# Mutating a minibinder against a bacterial plasmid stabilization protein

The target was a bacterial plasmid stabilization protein.

Target sequence: MRLAWQSQAKVEFVEALKYYRDQAGLDIARDFNQATMQAAQRLLDYPEMGAQTGHGARRFVLHDYPYTLVYRVMPETIIIVAVAHHSRRPGYWAGRR

Starting binder sequence: QDKFFELYKEYMAKNPKKPDAFLAFIQLQFYVVEPEDVDKEEKIKALKKFIKEFKDDPEEAYFVKLAKQVLKEVQ

Computed backbone of the complex, before any changes:
């Protein structure tokens, strides 16, 4: 099972890191990075643990942050479609492949 | 710092086909460039190494652009 990231999800992840660095400092940005990567690893181990959310995707809420990993399960691959802040409109990522 | 590096290694072991510039950029930005205790010359060296490694990959152009912007700010 492999982990892949949609290009827009990569941008969202980096922009979230910059946001936490600017608002809360480097230690919090690094903690967000760790939480996100640990969540992604759990999805590799348990692909169906996230709730179904339409458009062929599942969602997994980060425990300590207002972000959700939106992902699709493919044969041999977990694709992170979005690193979605909870203030975003539901399903804004739906057009992403 | 060690924990992110271990998670990155684990990711690469499960995804061996391509180096992933965005994860490398995160390491560069938040673990090399941002810390105040890293020497300016070391920051410049790491940024130039990243740019050289990814400059010819059009799929990674966004992160090469970001690294070039950061290099200008550090210099």
């Amino acid at each position: 099972m492999r982990l892949a990231w949609q290009s827009q999800a990569k941008v969202e992840f980096v922009e979230a890191l910059k946001y936490y660095r600017d608002q809360a400092g480097l230690d919090i940005a690094r903690d967000f990075n760790q939480a996100t990567m640990q969540a992604a690893q759990r999805l590799l181990d348990y692909p169906e643990m996230g709730a179904q959310t339409g458009h062929g995707a599942r969602r997994f809420v980060l425990h300590d942050y207002p972000y959700t990993l939106v992902y699709r399960v493919m044969p041999e691959t977990i694709i992170i479609v979005a690193v979605a802040h909870h203030s975003r409109r539901p399903g804004y990522w739906a057009g992403r492949r | 710092q060690d924990k992110f590096f271990e998670l990155y290694k684990e990711y690469m072991a499960k995804n061996p086909k391509k180096p992933d510039a965005f994860l490398a950029f995160i390491q560069l930005q938040f673990y090399v460039v941002e810390p105040e205790d890293v020497d300016k010359e070391e920051k410049i060296k790491a940024l130039k190494k990243f740019i050289k490694e990814f400059k010819d990959d059009p799929e990674e152009a966004y992160f090469v652009k970001l690294a070039k912007q950061v290099l200008k700010e550090v210099q």

All structures and effects described here are predictions from a structural model and have not been verified by experiment.

1. Glu34Lys, applied to the starting binder, was predicted to yield a far looser binder. In the parent, the best design so far, Glu34 on the second helix lay against the target's Arg21 and Leu26 and formed a salt bridge with Arg21. The mutant could not be placed reliably on the target. Lysine probably turned that attraction into repulsion without adding a useful contact.

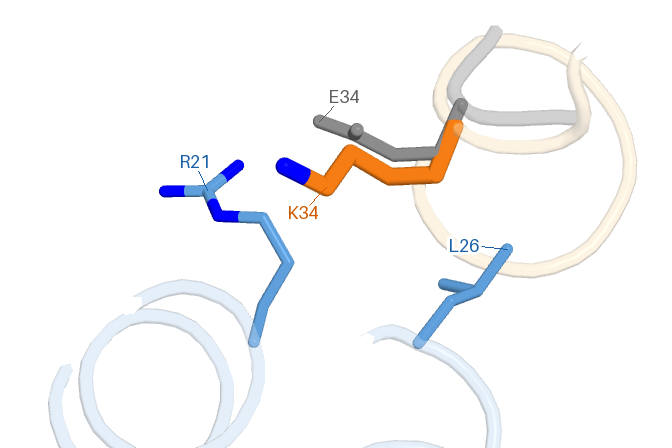
Glu34Lys laid onto the parent's pose beside target Arg21 and Leu26, with the old side chain in gray, the new one in orange and target residues in blue. In every panel, a dashed line is a polar contact in that particular model; the text follows the consensus of the predictions, so the two can differ.

2. Within the binder, the Leu7Glu + Glu10Ala change decreased the predicted affinity. On the first helix, Leu7 had rested against the target's Met37 and Gln38, while Glu10 only grazed its Gln41. Neither replacement kept a lasting contact, and binder Tyr11 lost touch with target Leu3. Putting a charge beside the nonpolar methionine may have been the greater cost, but the mutations were not tested separately.

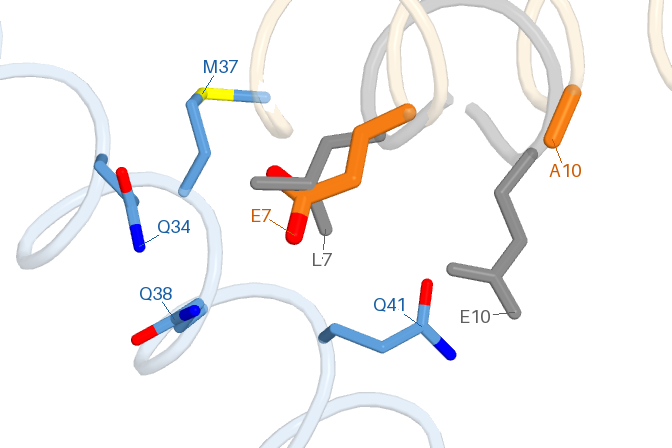
Leu7Glu + Glu10Ala with target Gln34, Met37, Gln38 and Gln41.

3. The complex bearing Asn15Arg + Phe22Leu was likely far looser than the parent's. Asn15, in a binder loop, had hydrogen-bonded to the backbone of target Leu3. Phe22, on the second helix, had covered the target's Trp5, Lys10, Phe13 and Val14, a patch well suited to an aromatic ring. No dependable binding position emerged for the mutant, and either mutation could have been responsible.

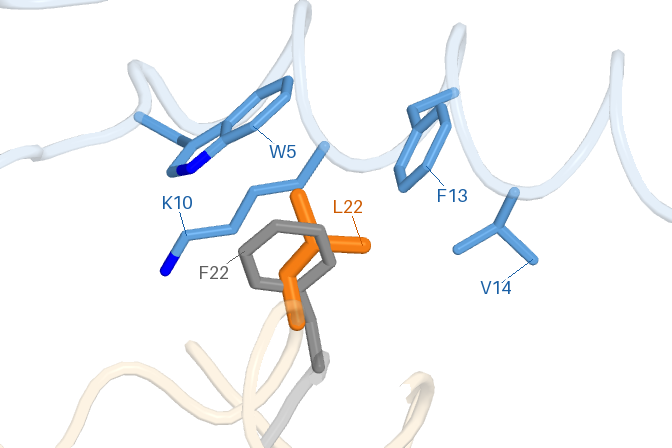
Phe22Leu with target Trp5, Lys10, Phe13 and Val14.

4. Asn15Asp alone gave a binder that was expected to hold the target far more loosely, and its placement was uncertain. Aspartate is nearly the same shape as asparagine, but its charged side chain cannot donate a hydrogen bond. If the amide of Asn15 had been the donor to the backbone of target Leu3, that would explain why so small a change mattered.

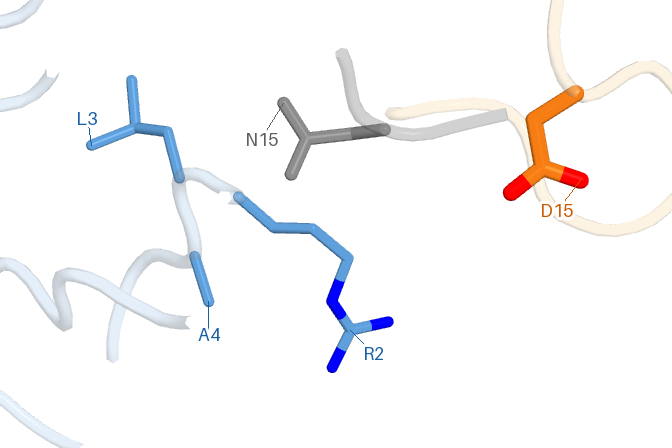
Asn15Asp laid onto the parent's pose, with target Arg2, Leu3 and Ala4.

5. The Glu34Gln change sharply lowered the binder's computed affinity and left no credible arrangement of the complex. Glutamine kept the length of glutamate but not its charge. It seemed that a slim polar side chain at this position needed the salt bridge to target Arg21, having little else to offer that residue or the neighboring Leu26.

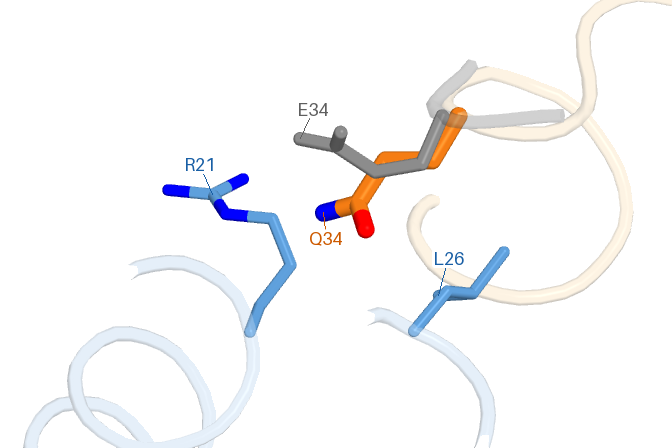
Glu34Gln with target Arg21 and Leu26.

6. With Tyr31Ser, the complex was predicted to be much looser than with the parent. Tyr31, on the binder's second helix, had leaned on target Arg30 and hydrogen-bonded to target Asn33. The model could not settle on a position for the mutant. Serine has a hydroxyl too, but it is probably too short to reach Asn33 and has no ring to lay along the arginine.

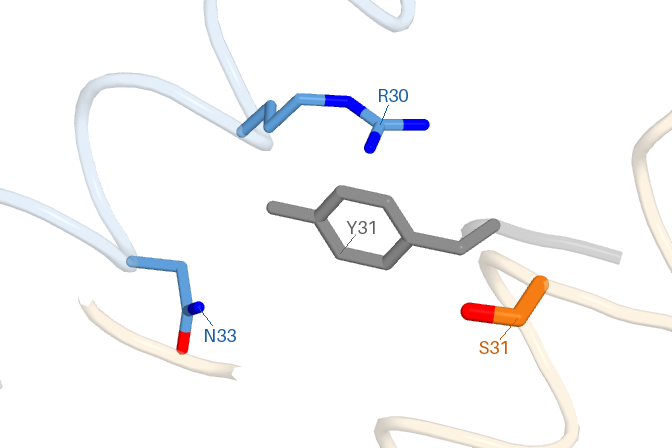
Tyr31Ser with target Arg30 and Asn33.

7. Phe30Leu + Glu36Pro yielded a tighter binder in the model and became the new parent. Phe30, on the second helix, had touched the target's Leu17, Lys18, Arg21, Leu26 and Ala29. Leu30 instead settled against target Ala29, Arg30 and Asn33, keeping the backbone hydrogen bond to Arg30. Loop position 36 had no stable contact before or after. Elsewhere, binder Tyr11 left target Leu3, Ile26 left target Val14, and Tyr31 lost its hydrogen bond to target Asn33, so the contacts did not readily explain the gain. Leucine may have fitted more comfortably, or proline may have stiffened the loop.

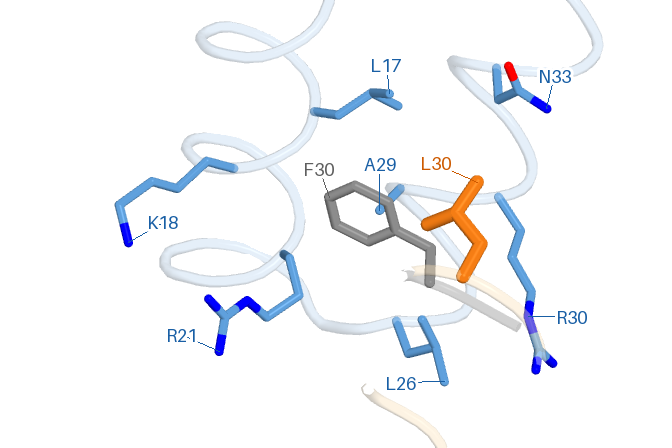
Phe30Leu with target Leu17, Lys18, Arg21, Leu26, Ala29, Arg30 and Asn33.

8. In the new parent, Phe63Arg greatly decreased the predicted affinity. Phe63, on the binder's fourth helix, had lain against target Lys10, whose hydrocarbon stem can make a good partner for a ring. The mutant had no trustworthy placement. Arginine presumably sacrificed that nonpolar contact and brought a positive charge close to another.

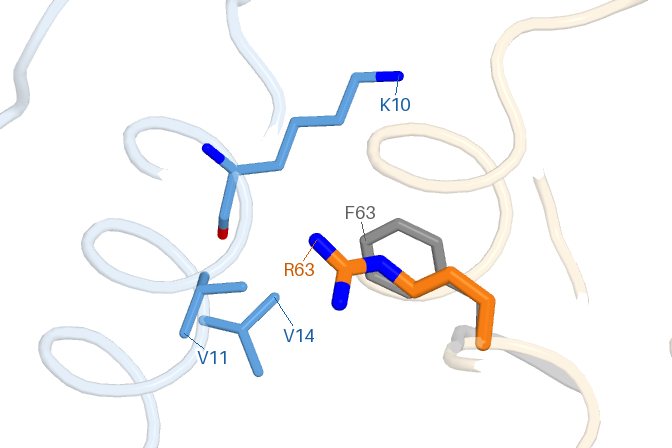
Phe63Arg laid onto the parent's pose, with target Lys10, Val11 and Val14.

9. The complex formed with Leu30Thr + Glu34Asn was likely far looser than the parent's, and its geometry remained unresolved. Threonine offered less nonpolar surface to the target's Ala29, Arg30 and Asn33, while the short, neutral asparagine could not form a salt bridge with target Arg21. Both losses were plausible causes, and this mutant could not distinguish them.

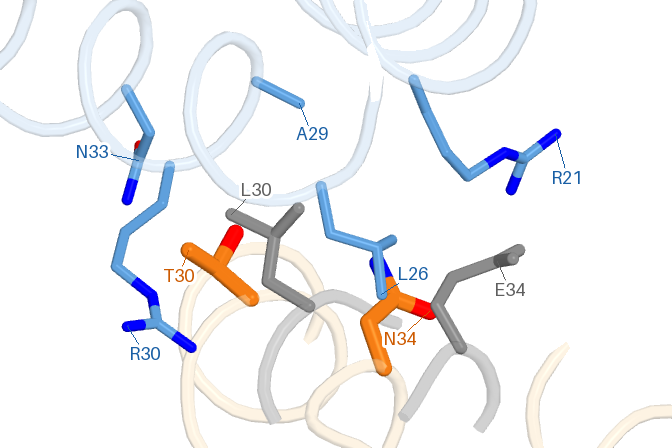
Leu30Thr + Glu34Asn with target Arg21, Leu26, Ala29, Arg30 and Asn33.

10. Asp20Tyr + Tyr62Trp produced a much looser binder by prediction. Asp20, in a binder loop, had only brushed target Lys10 in the parent, and Tyr62, on the fourth helix, had sat against target Val11. The mutant could not be positioned with confidence. The larger rings may have crowded the interface, or the negative charge near Lys10 may have been missed.

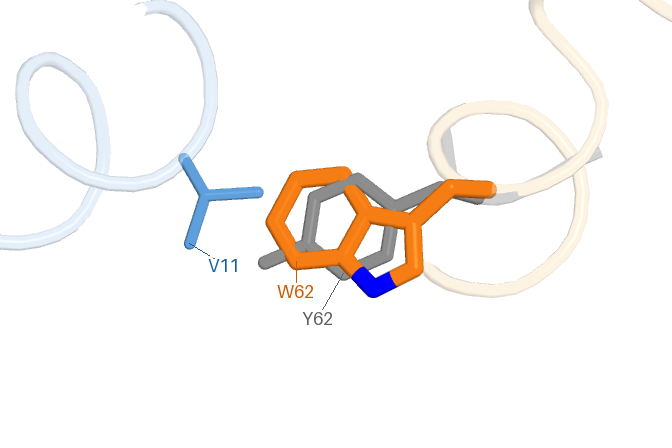
Tyr62Trp with target Val11.

11. The Lys17Phe + Leu30Gln change cut the computed affinity steeply, and no convincing complex was found. The binder's Lys17 lay in a loop without a regular partner on the target, whereas Leu30 nestled against target Ala29, Arg30 and Asn33. Suspicion therefore fell on the polar glutamine, although an effect of phenylalanine on the loop could not be excluded.

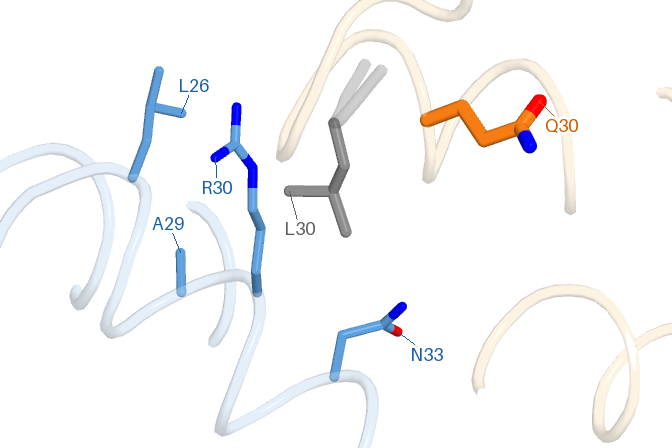
Leu30Gln with target Leu26, Ala29, Arg30 and Asn33.

12. The complex bearing Pro35Ala was likely looser than the parent's. Pro35, just past the binder's second helix, had rested on target Leu26. Alanine made only a glancing contact with target Arg30, and binder Leu30 lost its contact with target Ala29. The proline ring probably supplied both a nonpolar surface and a backbone restraint that kept the end of the helix seated.

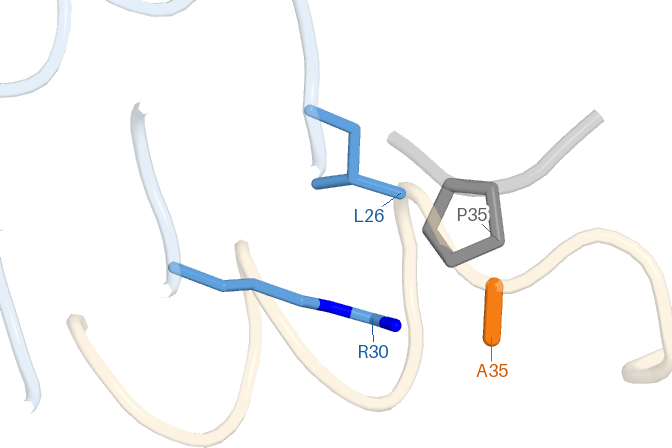
Pro35Ala with target Leu26 and Arg30.

13. Glu34Trp yielded a far tighter predicted binder, which became the parent for the mutants that followed. The binder shifted on the target, and the salt bridge was gone, but Trp34 kept contact with target Arg21 and Leu26 and extended to target Leu17 and Lys18. Binder Phe30 had covered these same residues in the starting design. The broad indole ring suits leucines and the long stems of lysine and arginine, and this packing apparently more than repaid the lost charge pair, as lysine and glutamine had not.

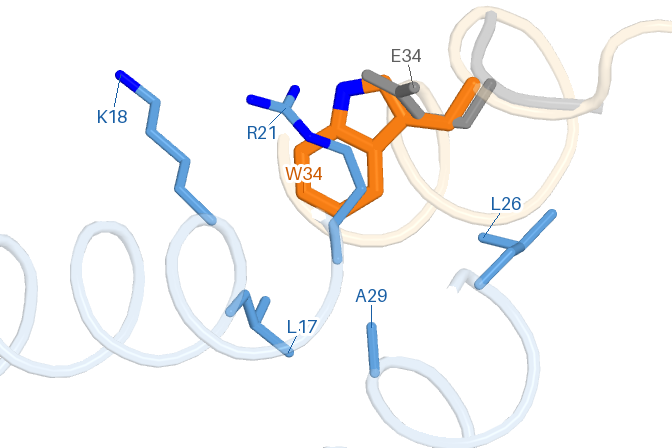
Glu34Trp with target Leu17, Lys18, Arg21, Leu26 and Ala29.

14. Within this parent, Leu30Asn strongly decreased the modelled affinity. Asn30 retained the backbone hydrogen bond and side-chain contact with target Arg30, but it lost target Ala29 and Asn33, and the binder moved. Because asparagine is close to leucine in size, the result suggested that nonpolar character mattered here, in line with the earlier mutants carrying threonine or glutamine.

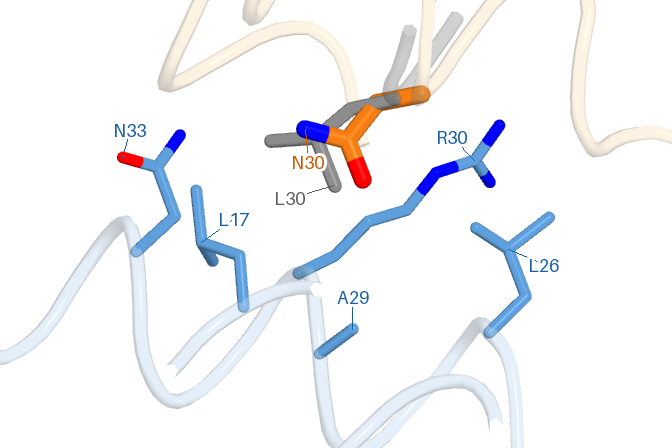
Leu30Asn with target Leu17, Leu26, Ala29, Arg30 and Asn33.

15. The complex with Gln29Leu was likely about as tight as the parent's, and the mutation was not kept. The binder's position changed, but neither side chain engaged the target consistently. Although position 29 lay on the second helix next to Leu30, the added nonpolar surface seemingly had nothing on the target to cover.

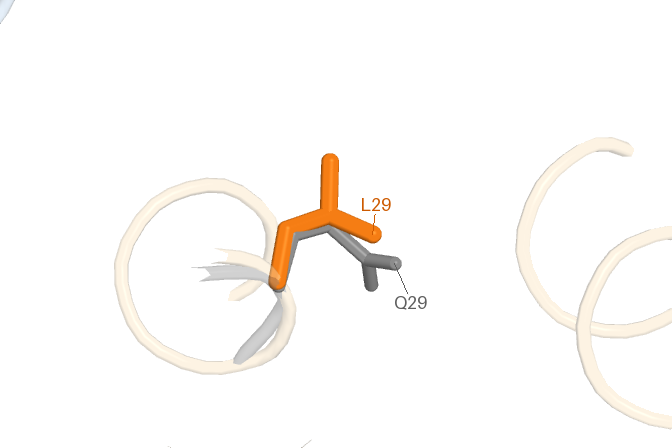
Gln29Leu, with no target residue close enough to be drawn.

16. Gln1Arg + Phe22Ala was predicted to give a looser binder. The binder's first residue made no sustained contact in either form. Phe22 had lain against the target's Trp5, Lys10 and Phe13, whereas Ala22 reached only Lys10. The binder shifted and its Ile26 regained target Val14, evidently without making up the difference. Lost packing against the target's aromatic rings was the likeliest cause, though it was not isolated.

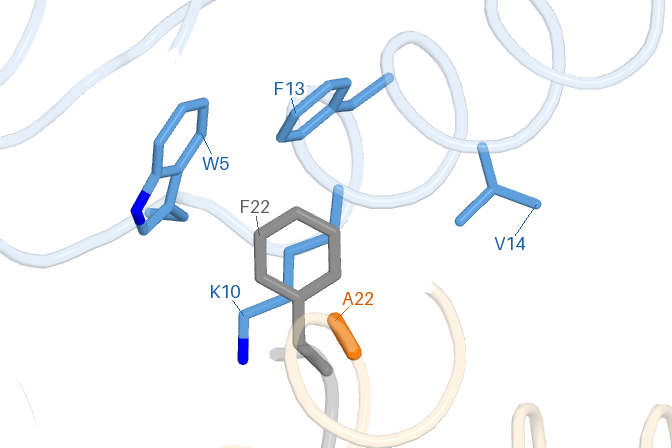
Phe22Ala with target Trp5, Lys10, Phe13 and Val14.

17. The Tyr31Phe change did not appreciably alter the predicted affinity, so the parent was retained. Phenylalanine lay along target Arg30 just as tyrosine had, and the hydrogen bond to target Asn33 had already disappeared in an earlier parent. Taken with Tyr31Ser, this implied that the ring was the useful part and the hydroxyl was dispensable, at least in this parent.

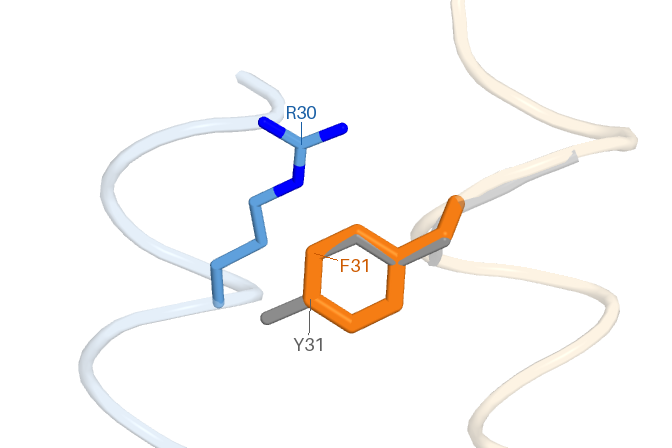
Tyr31Phe with target Arg30.

18. The complex bearing Glu42Asp + Glu60Asp was likely no different in strength from the parent's, and the pair was not carried forward. Position 42 on the binder's third helix and position 60 in a loop had no persistent target contacts before or after. Shortening these side chains while keeping their charge presumably changed little at the interface.

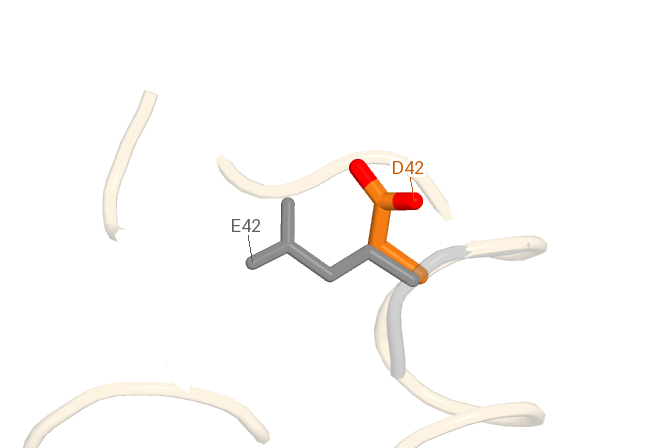
Glu42Asp, with no target residue close enough to be drawn.

19. Leu23Val yielded a binder computed to be roughly equivalent to the parent, which again stayed in place. Leu23, on the second helix, had touched target Met37, and the shorter valine no longer did so reliably. Binder Lys17 also came near the like-charged target Arg2. Neither change carried a clear cost, suggesting that the Leu23 contact was of secondary importance.

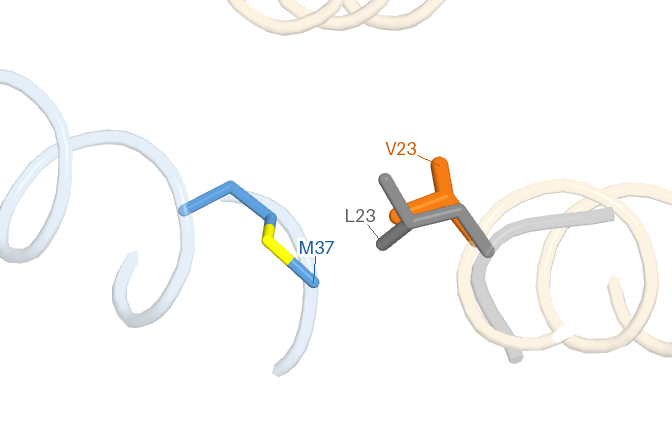
Leu23Val with target Met37.

The best design overall was mutant 13, which carried Phe30Leu + Glu34Trp + Glu36Pro. It was predicted to bind far more tightly than the starting design, and its interface was modelled with confidence.

Final binder sequence: QDKFFELYKEYMAKNPKKPDAFLAFIQLQLYVVWPPDVDKEEKIKALKKFIKEFKDDPEEAYFVKLAKQVLKEVQ

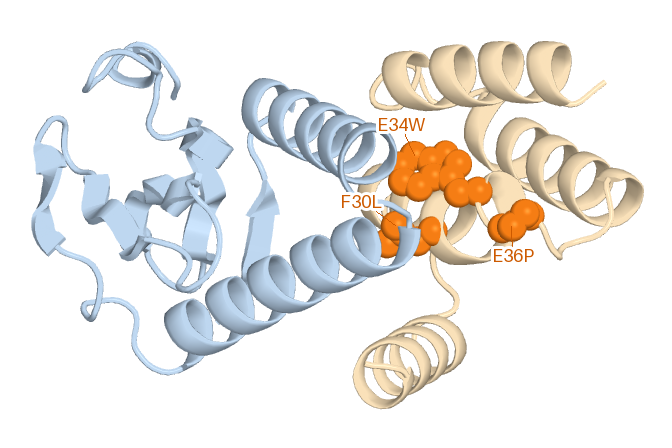
The whole final complex, with the target in pale blue, the binder in pale orange and the side chains that differ from the start as orange spheres.

For this target, the predictions favored nonpolar and aromatic side chains along the binder's second helix. The clearest preference was tryptophan at position 34, spread over target Leu17, Lys18, Arg21 and Leu26. Beside it they favored leucine at 30 against target Ala29, Arg30 and Asn33, an aromatic ring at 31 along target Arg30, and proline at 35 on target Leu26. Phenylalanine at 22 appeared well matched to target Trp5, Lys10 and Phe13. Binder Ile26, against target Phe13 and Leu17, and Phe4, against target Met37, also contributed contacts but were never mutated. On the fourth helix, the predictions supported keeping Phe63 at target Lys10 and, less certainly, Tyr62 at target Val11. Binder Pro36 was never tested apart from Leu30.

The predictions disfavored polar side chains at binder position 30, lysine or glutamine at 34, serine at 31, alanine at 35, arginine at 63 and, in the starting design, aspartate at 15. Shrinking Phe22 or putting a charge at position 7 also looked costly, though only in double mutants. The changes tried at positions 23, 29, 42 and 60 made little difference. Even where the target presented lysine and arginine, the model rewarded a broad ring covering their stems and the nearby leucines more than the salt bridge it replaced.